Tuning a minibinder against a nitroreductase domain-containing protein

Target sequence: MFLDKLNWRYATKKMDPNKAVPEDKVAKIVEAVQMAPSSSGLQPFELFVIRNKDIRAAIRPVSWDQAQITDGSHLLVFAAWDNYSEERIDAVVEQMAAERGGMNDLLKGYYDNLKAMYLPRTAEENYAHAARQAYIALGFAMAAAAELEVDSTPMEGFDPAQVDEILGLKEKGLRSVLLLPLGYRAEEGDWLLPMKKVRKPLTTLVTELD

Starting binder, 70 residues: LIPKMRMIISTLESFGESAKEAAEKAKAILDKIEASDGDTVELKPEFFKIANKALEEHGLSVSLFFDFHN

Co-folded model of the target and the binder:
Amino acid sequence: MFLDKLNWRYATKKMDPNKAVPEDKVAKIVEAVQMAPSSSGLQPFELFVIRNKDIRAAIRPVSWDQAQITDGSHLLVFAAWDNYSEERIDAVVEQMAAERGGMNDLLKGYYDNLKAMYLPRTAEENYAHAARQAYIALGFAMAAAAELEVDSTPMEGFDPAQVDEILGLKEKGLRSVLLLPLGYRAEEGDWLLPMKKVRKPLTTLVTELD
Amino acid sequence: LIPKMRMIISTLESFGESAKEAAEKAKAILDKIEASDGDTVELKPEFFKIANKALEEHGLSVSLFFDFHN
């Protein structure tokens, strides 16, 4: 069942501009992003769900004119924290404590260790770590979309400085990492659709140590 | 980025006369980008608008050169 959907999906190259993803399906895809795990439990990213056609039309030119951005019905933008800070780590700890029955010595010690690990790093090192967490969330979004038979196109092909400016991300301490248009494949004009999915053989991909 | 923009131009040139104008325009824009000691923010979007239109007329798209496949 799930694996059949992984074969059904592909990196859709042309979307039908006359089909929109139902909002209840978008909500489930967003929930999958929310439920994604992250290193240290930091959840160091935010998700932008963009329906607005003018914003998407502004993003497309700085995303190498990729048509899925405008021809899909929704654009997801994954934005990572530009750095780890004491304030950001404290907010995570406060929420954890509130939902798990309060602060205790184990929780305090764990998060004191996280601060000791992350705060001495450069902002660029911390951004790179946070961005890797957003890639996990992207994987969950694509899997949920596939389960719902919603097409999606993961994208790295854009100018982050320009997308950040359009969305006002710098003022929020965020940097754009990934785009994910959501929609439905076009019946014609998608050069990738008729092509066989190609993956490394398992003998190349997998090493077993017994 | 620049090596992939060159690949796109070469691909357009391989289409012959039907994409010759687009290839020449794209090449002129890339020459400006490479020669620029100023702001090129507007030039990249214009390059990709021209290139992608011509690629789509031949059943391809700019995403062949950049994004996730399969």

The site combined a target stretch around Pro61, Trp64, Asp65 and Gln66 with loops bearing Lys13, Pro154 to Gly157, Trp191 and Arg199. The binder met it mainly through its third and fourth helices, the loop between them and its C-terminal tail. All structures and binding effects described here were computed, and none was measured. Each candidate carried mutations in the binder and was compared with the baseline, the best design up to that point.

The first candidate, p.Leu60Arg with p.Ser61Ala, was a poorer predicted binder. In the baseline, binder Leu60 lay against target Trp191 and Ser61 hydrogen-bonded to it. The pair put a charge beside that ring and removed a hydroxyl, but the complex could not be modelled reliably, so the cause was uncertain.

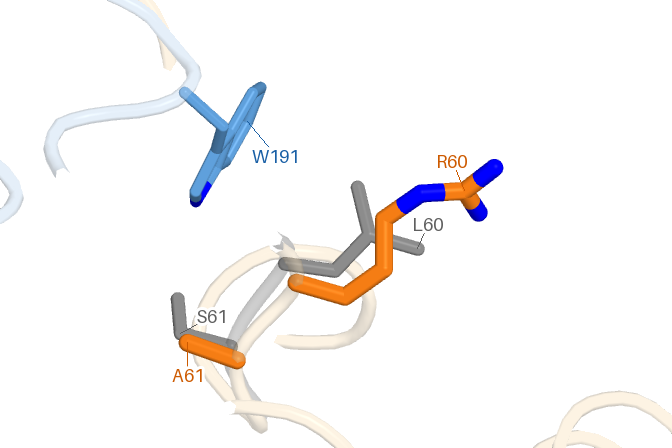
Binder p.Leu60Arg and p.Ser61Ala near target Trp191, with old side chains in gray, new ones in orange and target residues in blue. Here and below, any dashes link polar atoms that lie close in one sampled model; the description keeps to bonds found in a majority of the models.

Combining p.Phe48Arg and p.Phe66Tyr was predicted to be very harmful. Both phenylalanines, in the third and fourth helices, had rested against target Trp64. No dependable binding arrangement emerged, though more polar groups may have suited that broad aromatic surface badly.

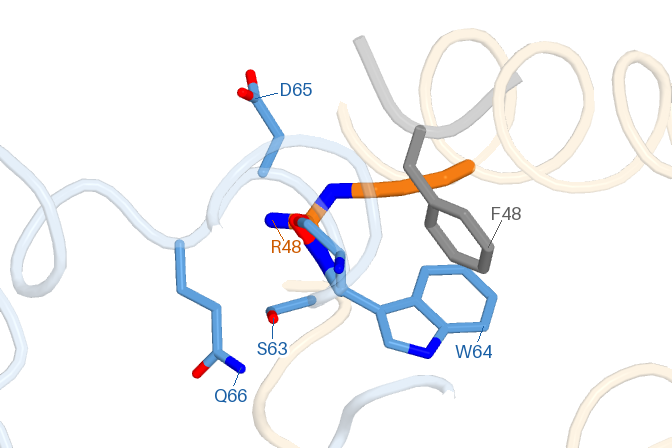
Binder p.Phe48Arg with target Ser63, Trp64, Asp65 and Gln66.

Next, p.Lys49His and p.Glu56Leu gave a poorer predicted binder. These third-helix residues had only grazed target Asp65 and Ala67, respectively. Such faint contacts did not explain the loss, and the new placement was uncertain.

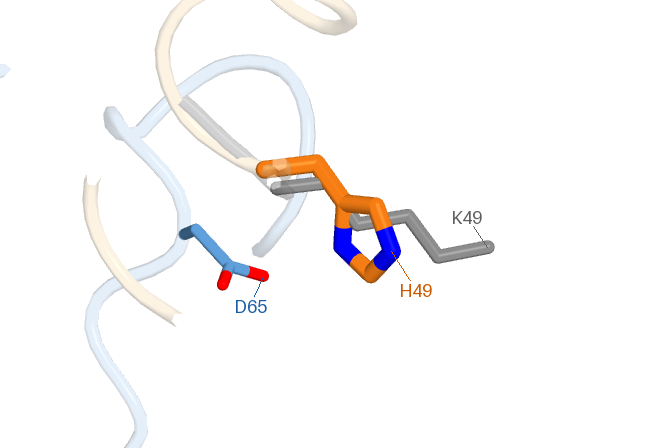
Binder p.Lys49His beside target Asp65.

The mutation p.Val41Thr was predicted to be harmless, though no improvement. Valine in the third helix had brushed target Gln162, and the similarly shaped threonine made firmer contact. This position seemed indifferent to a hydroxyl replacing a methyl, and the baseline stayed.

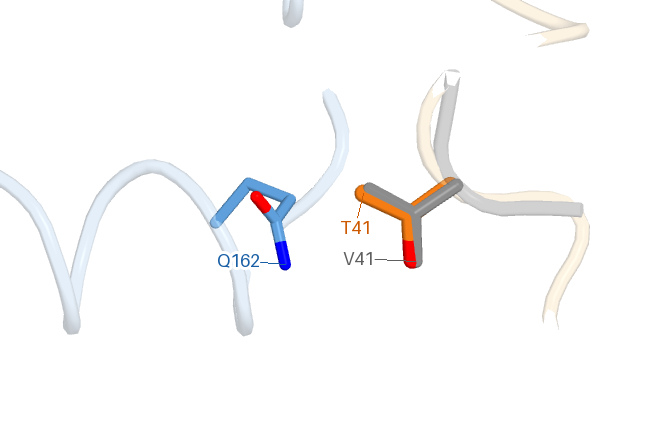
Binder p.Val41Thr beside target Gln162.

Together, p.Leu64Ala and p.Asn70Gln were predicted to be neutral and were not kept. Alanine in the fourth helix still touched target Trp191. The terminal glutamine gave up a backbone hydrogen bond to target Arg199, instead meeting Lys197 and Val198 and bonding to the latter's backbone. Binder Val41 also moved against target Gln162. Either both mutations were tolerated or their effects cancelled.

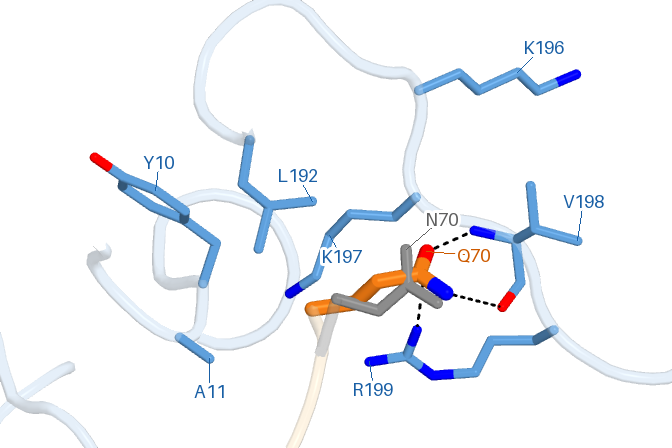
Binder p.Asn70Gln among target Tyr10, Ala11, Leu192 and Lys196 to Arg199.

With p.Phe66Met, the candidate was neither a better nor a poorer predicted binder. Methionine preserved the contact with target Trp64, and binder Val41 again met target Gln162. The baseline stood, but an aromatic ring appeared unnecessary at binder position 66.

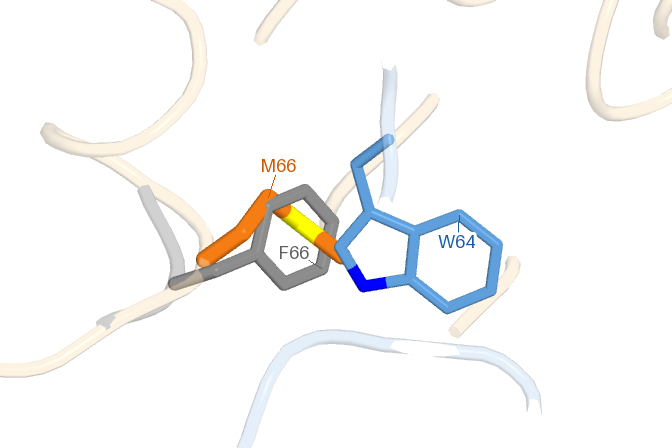
Binder p.Phe66Met beside target Trp64.

The pairing of p.Leu1Phe and p.Pro45Trp was predicted to be harmful. The binder's N-terminal leucine had touched target Trp64, and Pro45 in the third helix had met target Pro61. Larger rings may have crowded these spots, but the modelled complex was too uncertain to show it.

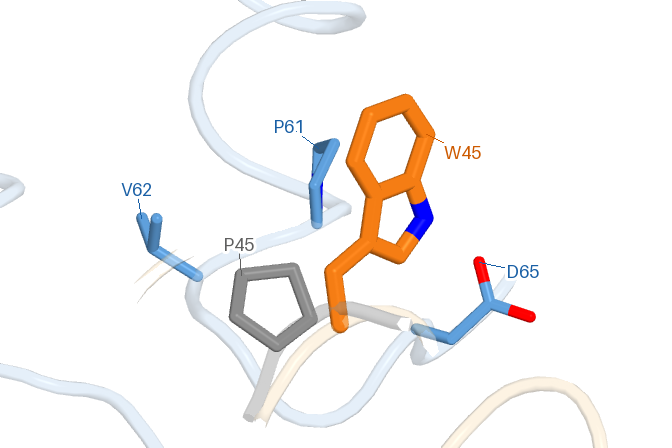
Binder p.Pro45Trp near target Pro61, Val62 and Asp65.

The mutation p.Phe66Val was predicted to be helpful and entered the baseline. Valine kept the contact with target Trp64, while neighbouring binder Asp67 now nestled against target Gln66 as well as hydrogen-bonding to it. Since the longer methionine had brought no gain, a compact hydrophobic group plausibly let this segment sit more snugly.

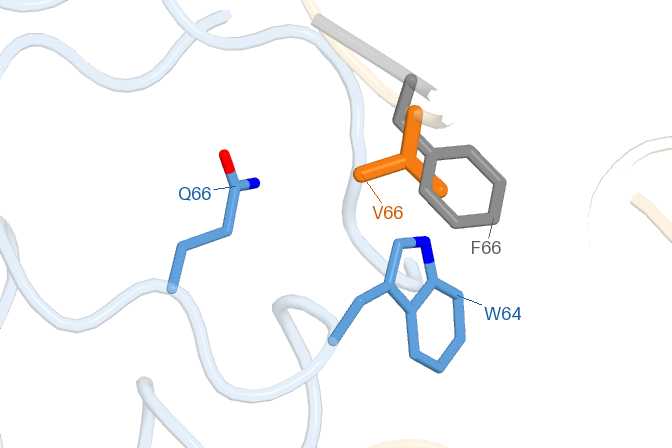
Binder p.Phe66Val with target Trp64 and Gln66.

A candidate carrying p.Pro45Leu and p.Asn70Phe was a poorer predicted binder. Leucine reached target Val62 in addition to Pro61. The terminal phenylalanine kept asparagine's contact with target Lys197, added Leu192, Met195 and Lys196, and shifted its backbone hydrogen bond from Arg199 to Arg9. Broader contact thus did not ensure a better prediction, and neither mutation could be singled out.

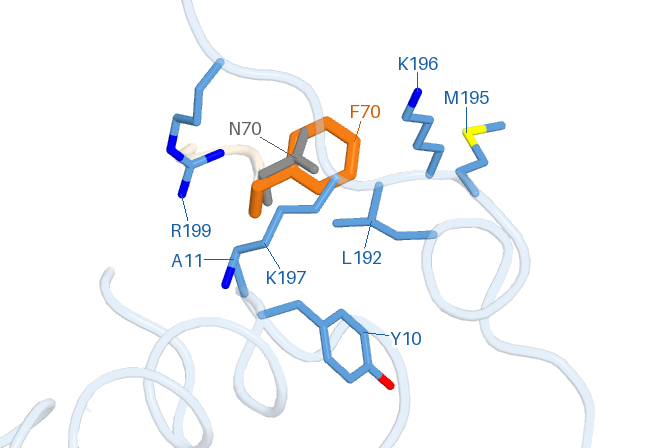
Binder p.Asn70Phe among target Tyr10, Ala11, Leu192, Met195, Lys196, Lys197 and Arg199.

Introducing p.Leu64Phe and p.Phe68Trp produced a better predicted binder, and both were carried forward. Phenylalanine took over leucine's contact with target Trp191. In the tail, tryptophan retained the backbone hydrogen bond to target Lys13 and the contacts with Pro154 and Glu156. It traded Met155 for Leu138 and added a hydrogen bond to Glu156, a partner suited to an indole NH, which phenylalanine lacks. Binder Val62, Ser63 and Val66 also engaged target Gln66, while Asn70 left target Lys197. The credit could not be divided between the mutations.

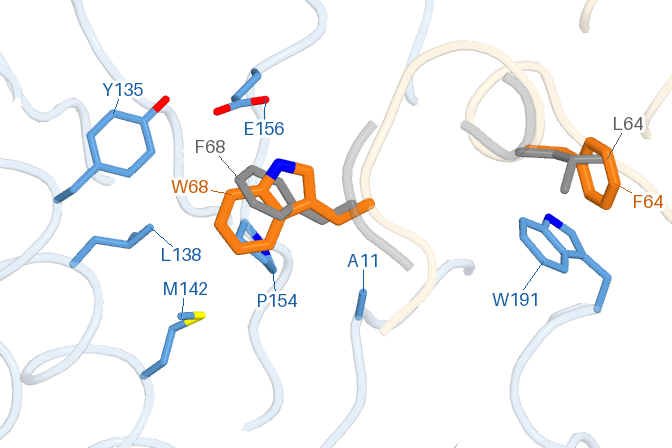
Binder p.Phe68Trp and p.Leu64Phe with target Ala11, Tyr135, Leu138, Met142, Pro154, Glu156 and Trp191.

The combination of p.Phe48Val and p.Phe64Val was predicted to be severely harmful. The valines still touched target Trp64 and Trp191, respectively, and Val48 also met target Asp65. However, binder Asn52 lost its hydrogen bonds to Asp65, and binder Lys44 left Trp64 as Lys4 and Ile8 arrived there. The interface seemed to have shifted. Because alanine had been tolerated at binder position 64 in an earlier pair, losing Phe48 was the likelier cause, though it was never tested alone.

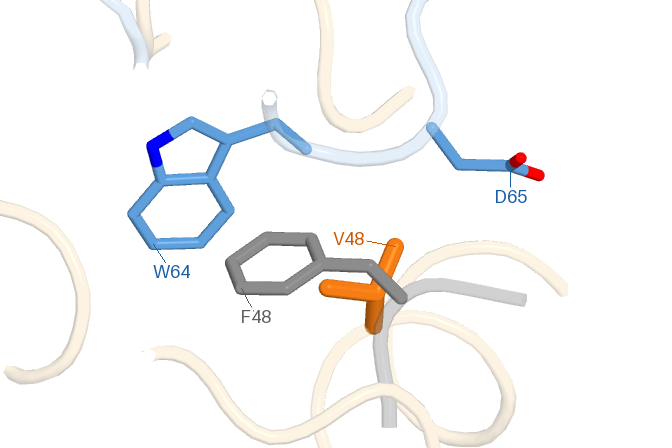
Binder p.Phe48Val with target Trp64 and Asp65.

On its own, p.Pro45Ile was predicted to be helpful, and it joined the baseline. Isoleucine extended proline's contact with target Pro61 to Val62, adding hydrophobic coverage. Leucine had reached the same residues in a poorer predicted binder, so either the branching mattered or the accompanying p.Asn70Phe had masked a benefit.

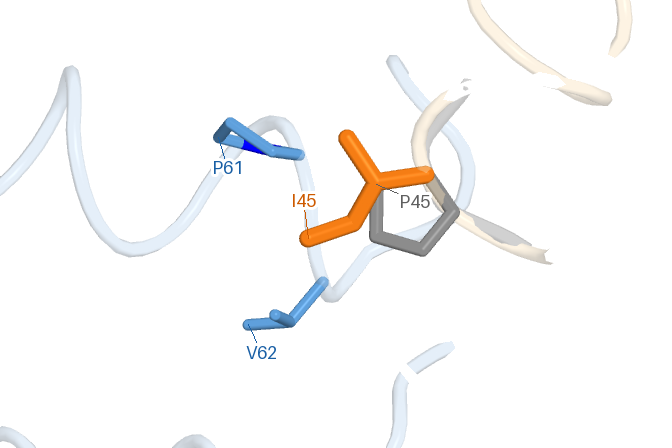
Binder p.Pro45Ile with target Pro61 and Val62.

With p.Asn52Phe and p.Leu60Ala, the candidate was a much poorer predicted binder. Asn52 in the third helix had hydrogen-bonded to both the side chain and backbone of target Asp65, which a phenyl ring cannot do. Alanine also offered less surface than leucine to target Trp191. These explanations remained tentative because no trustworthy complex emerged.

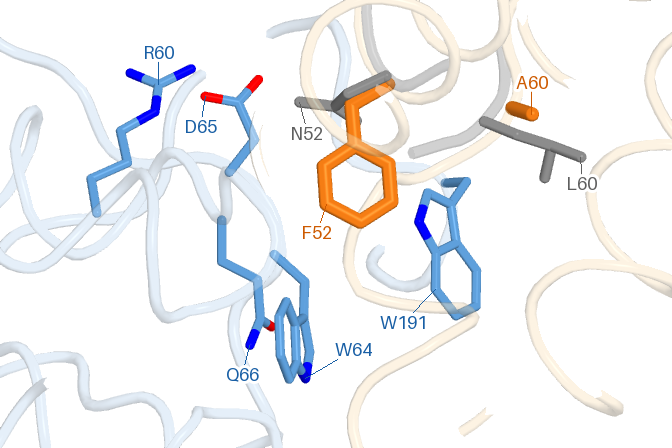
Binder p.Asn52Phe and p.Leu60Ala, laid onto the earlier design's pose, with target Arg60, Trp64, Asp65, Gln66 and Trp191.

Pairing p.Asn52Phe with p.Asn70Gln was predicted to be very harmful. Baseline Asn70 had leaned on target Arg199 and used its backbone to bond to Arg9 and Arg199, but the candidate's placement was unresolved. Glutamine had been tolerated in an earlier pair, so suspicion fell mainly on the phenylalanine facing target Asp65.

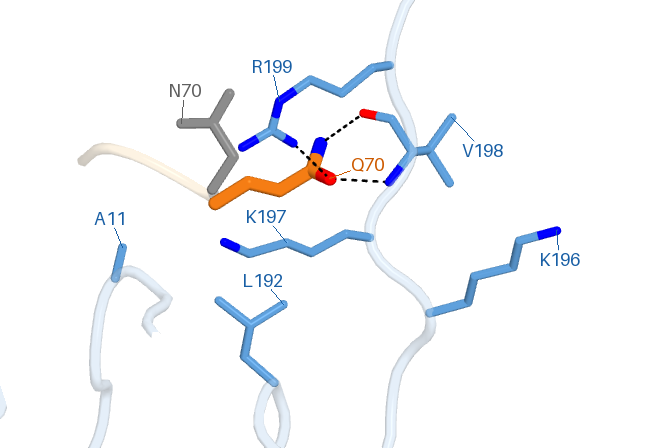
Binder p.Asn70Gln among target Ala11, Leu192 and Lys196 to Arg199.

Tested alone, p.Leu1Phe gave a poorer predicted binder. Phenylalanine touched target Trp64 just as leucine had, so the contacts did not explain the decline. A ring opposite a tryptophan was no automatic gain.

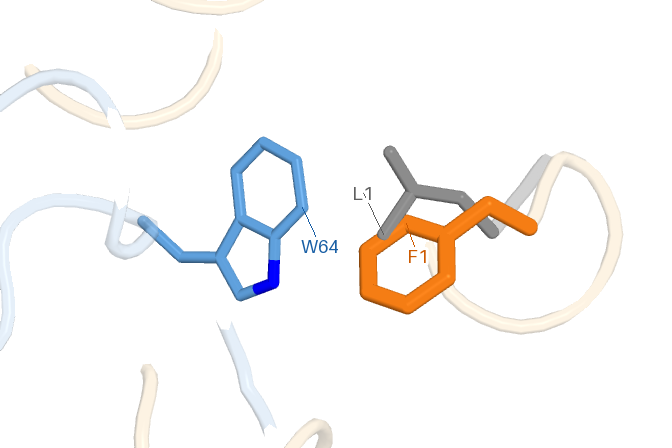
Binder p.Leu1Phe beside target Trp64.

The mutation p.Asp67His was predicted to be strongly harmful. Aspartate in the tail had hydrogen-bonded to target Gln66 and the backbone of Glu156 and Gly157, while touching Met155. Histidine held no lasting contact. Binder Lys44, Leu60 and Val62 also lost their target contacts, although Trp68 reached target Tyr135. A small carboxylate is well suited to backbone NH groups, and it probably anchored the surrounding interface.

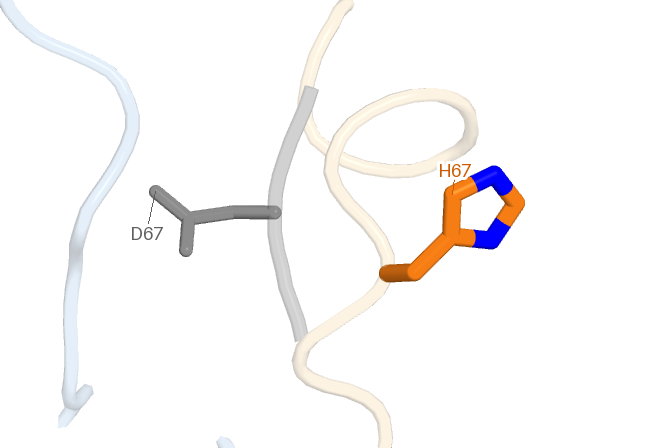
Binder p.Asp67His, with the old binder laid onto the new pose and no target residue close enough to be drawn.

The mutation p.Asn52Ala was predicted to be harmful. Alanine still touched target Asp65 but lost the hydrogen bonds. A new salt bridge from binder Glu56 to target Lys14, and contact between binder Trp68 and target Tyr135, did not compensate. This single change suggested that the amide itself mattered.

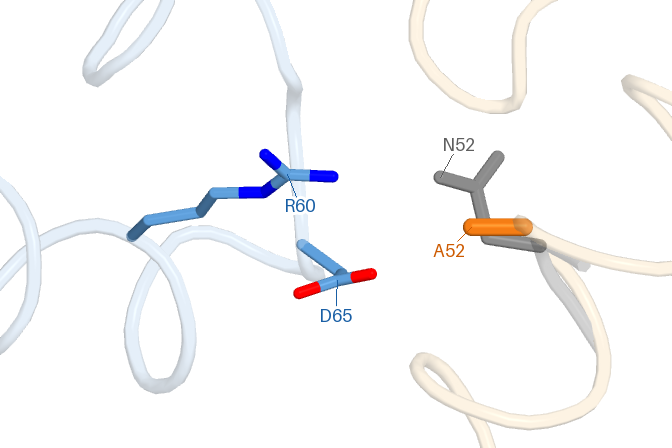
Binder p.Asn52Ala with target Arg60 and Asp65.

The best design carried p.Pro45Ile, p.Leu64Phe, p.Phe66Val and p.Phe68Trp. It was a far better predicted binder than the starting design, with a confidently modelled interface.

Final binder sequence: LIPKMRMIISTLESFGESAKEAAEKAKAILDKIEASDGDTVELKIEFFKIANKALEEHGLSVSFFVDWHN

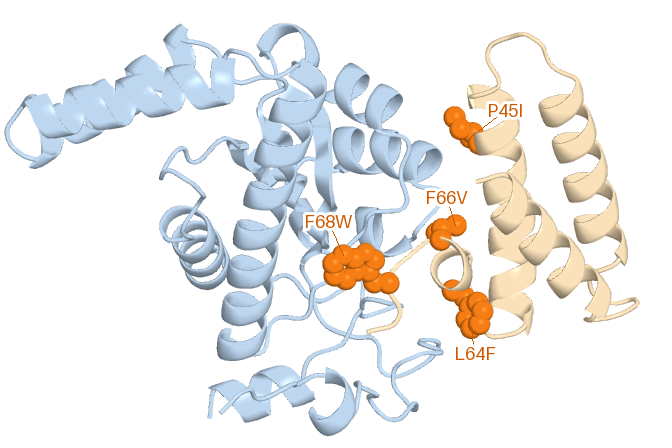
The final complex, with the target in pale blue, the binder in pale orange and side chains that differ from the start as orange spheres.

For this target, the predictions favored precise polar anchors surrounded by fitted hydrophobic groups. The clearest anchors were binder Asp67, against target Gln66 and the Glu156–Gly157 backbone, and binder Asn52, against target Asp65. Target Trp64 was best served by leucine at binder position 1, compact valine at 66 and probably phenylalanine at 48, while target Pro61 and Val62 suited isoleucine at 45. Binder Phe64 against target Trp191 and Trp68 against target Leu138, Pro154 and Glu156 were favored as a pair. Keeping binder Leu60 and Ser61 beside target Trp191 also looked prudent, though they were changed only in combinations. The predictions argued against replacing either polar anchor, putting a ring at binder position 1, shrinking Phe48 or giving it a charge, and adding bulk merely to touch more of the target.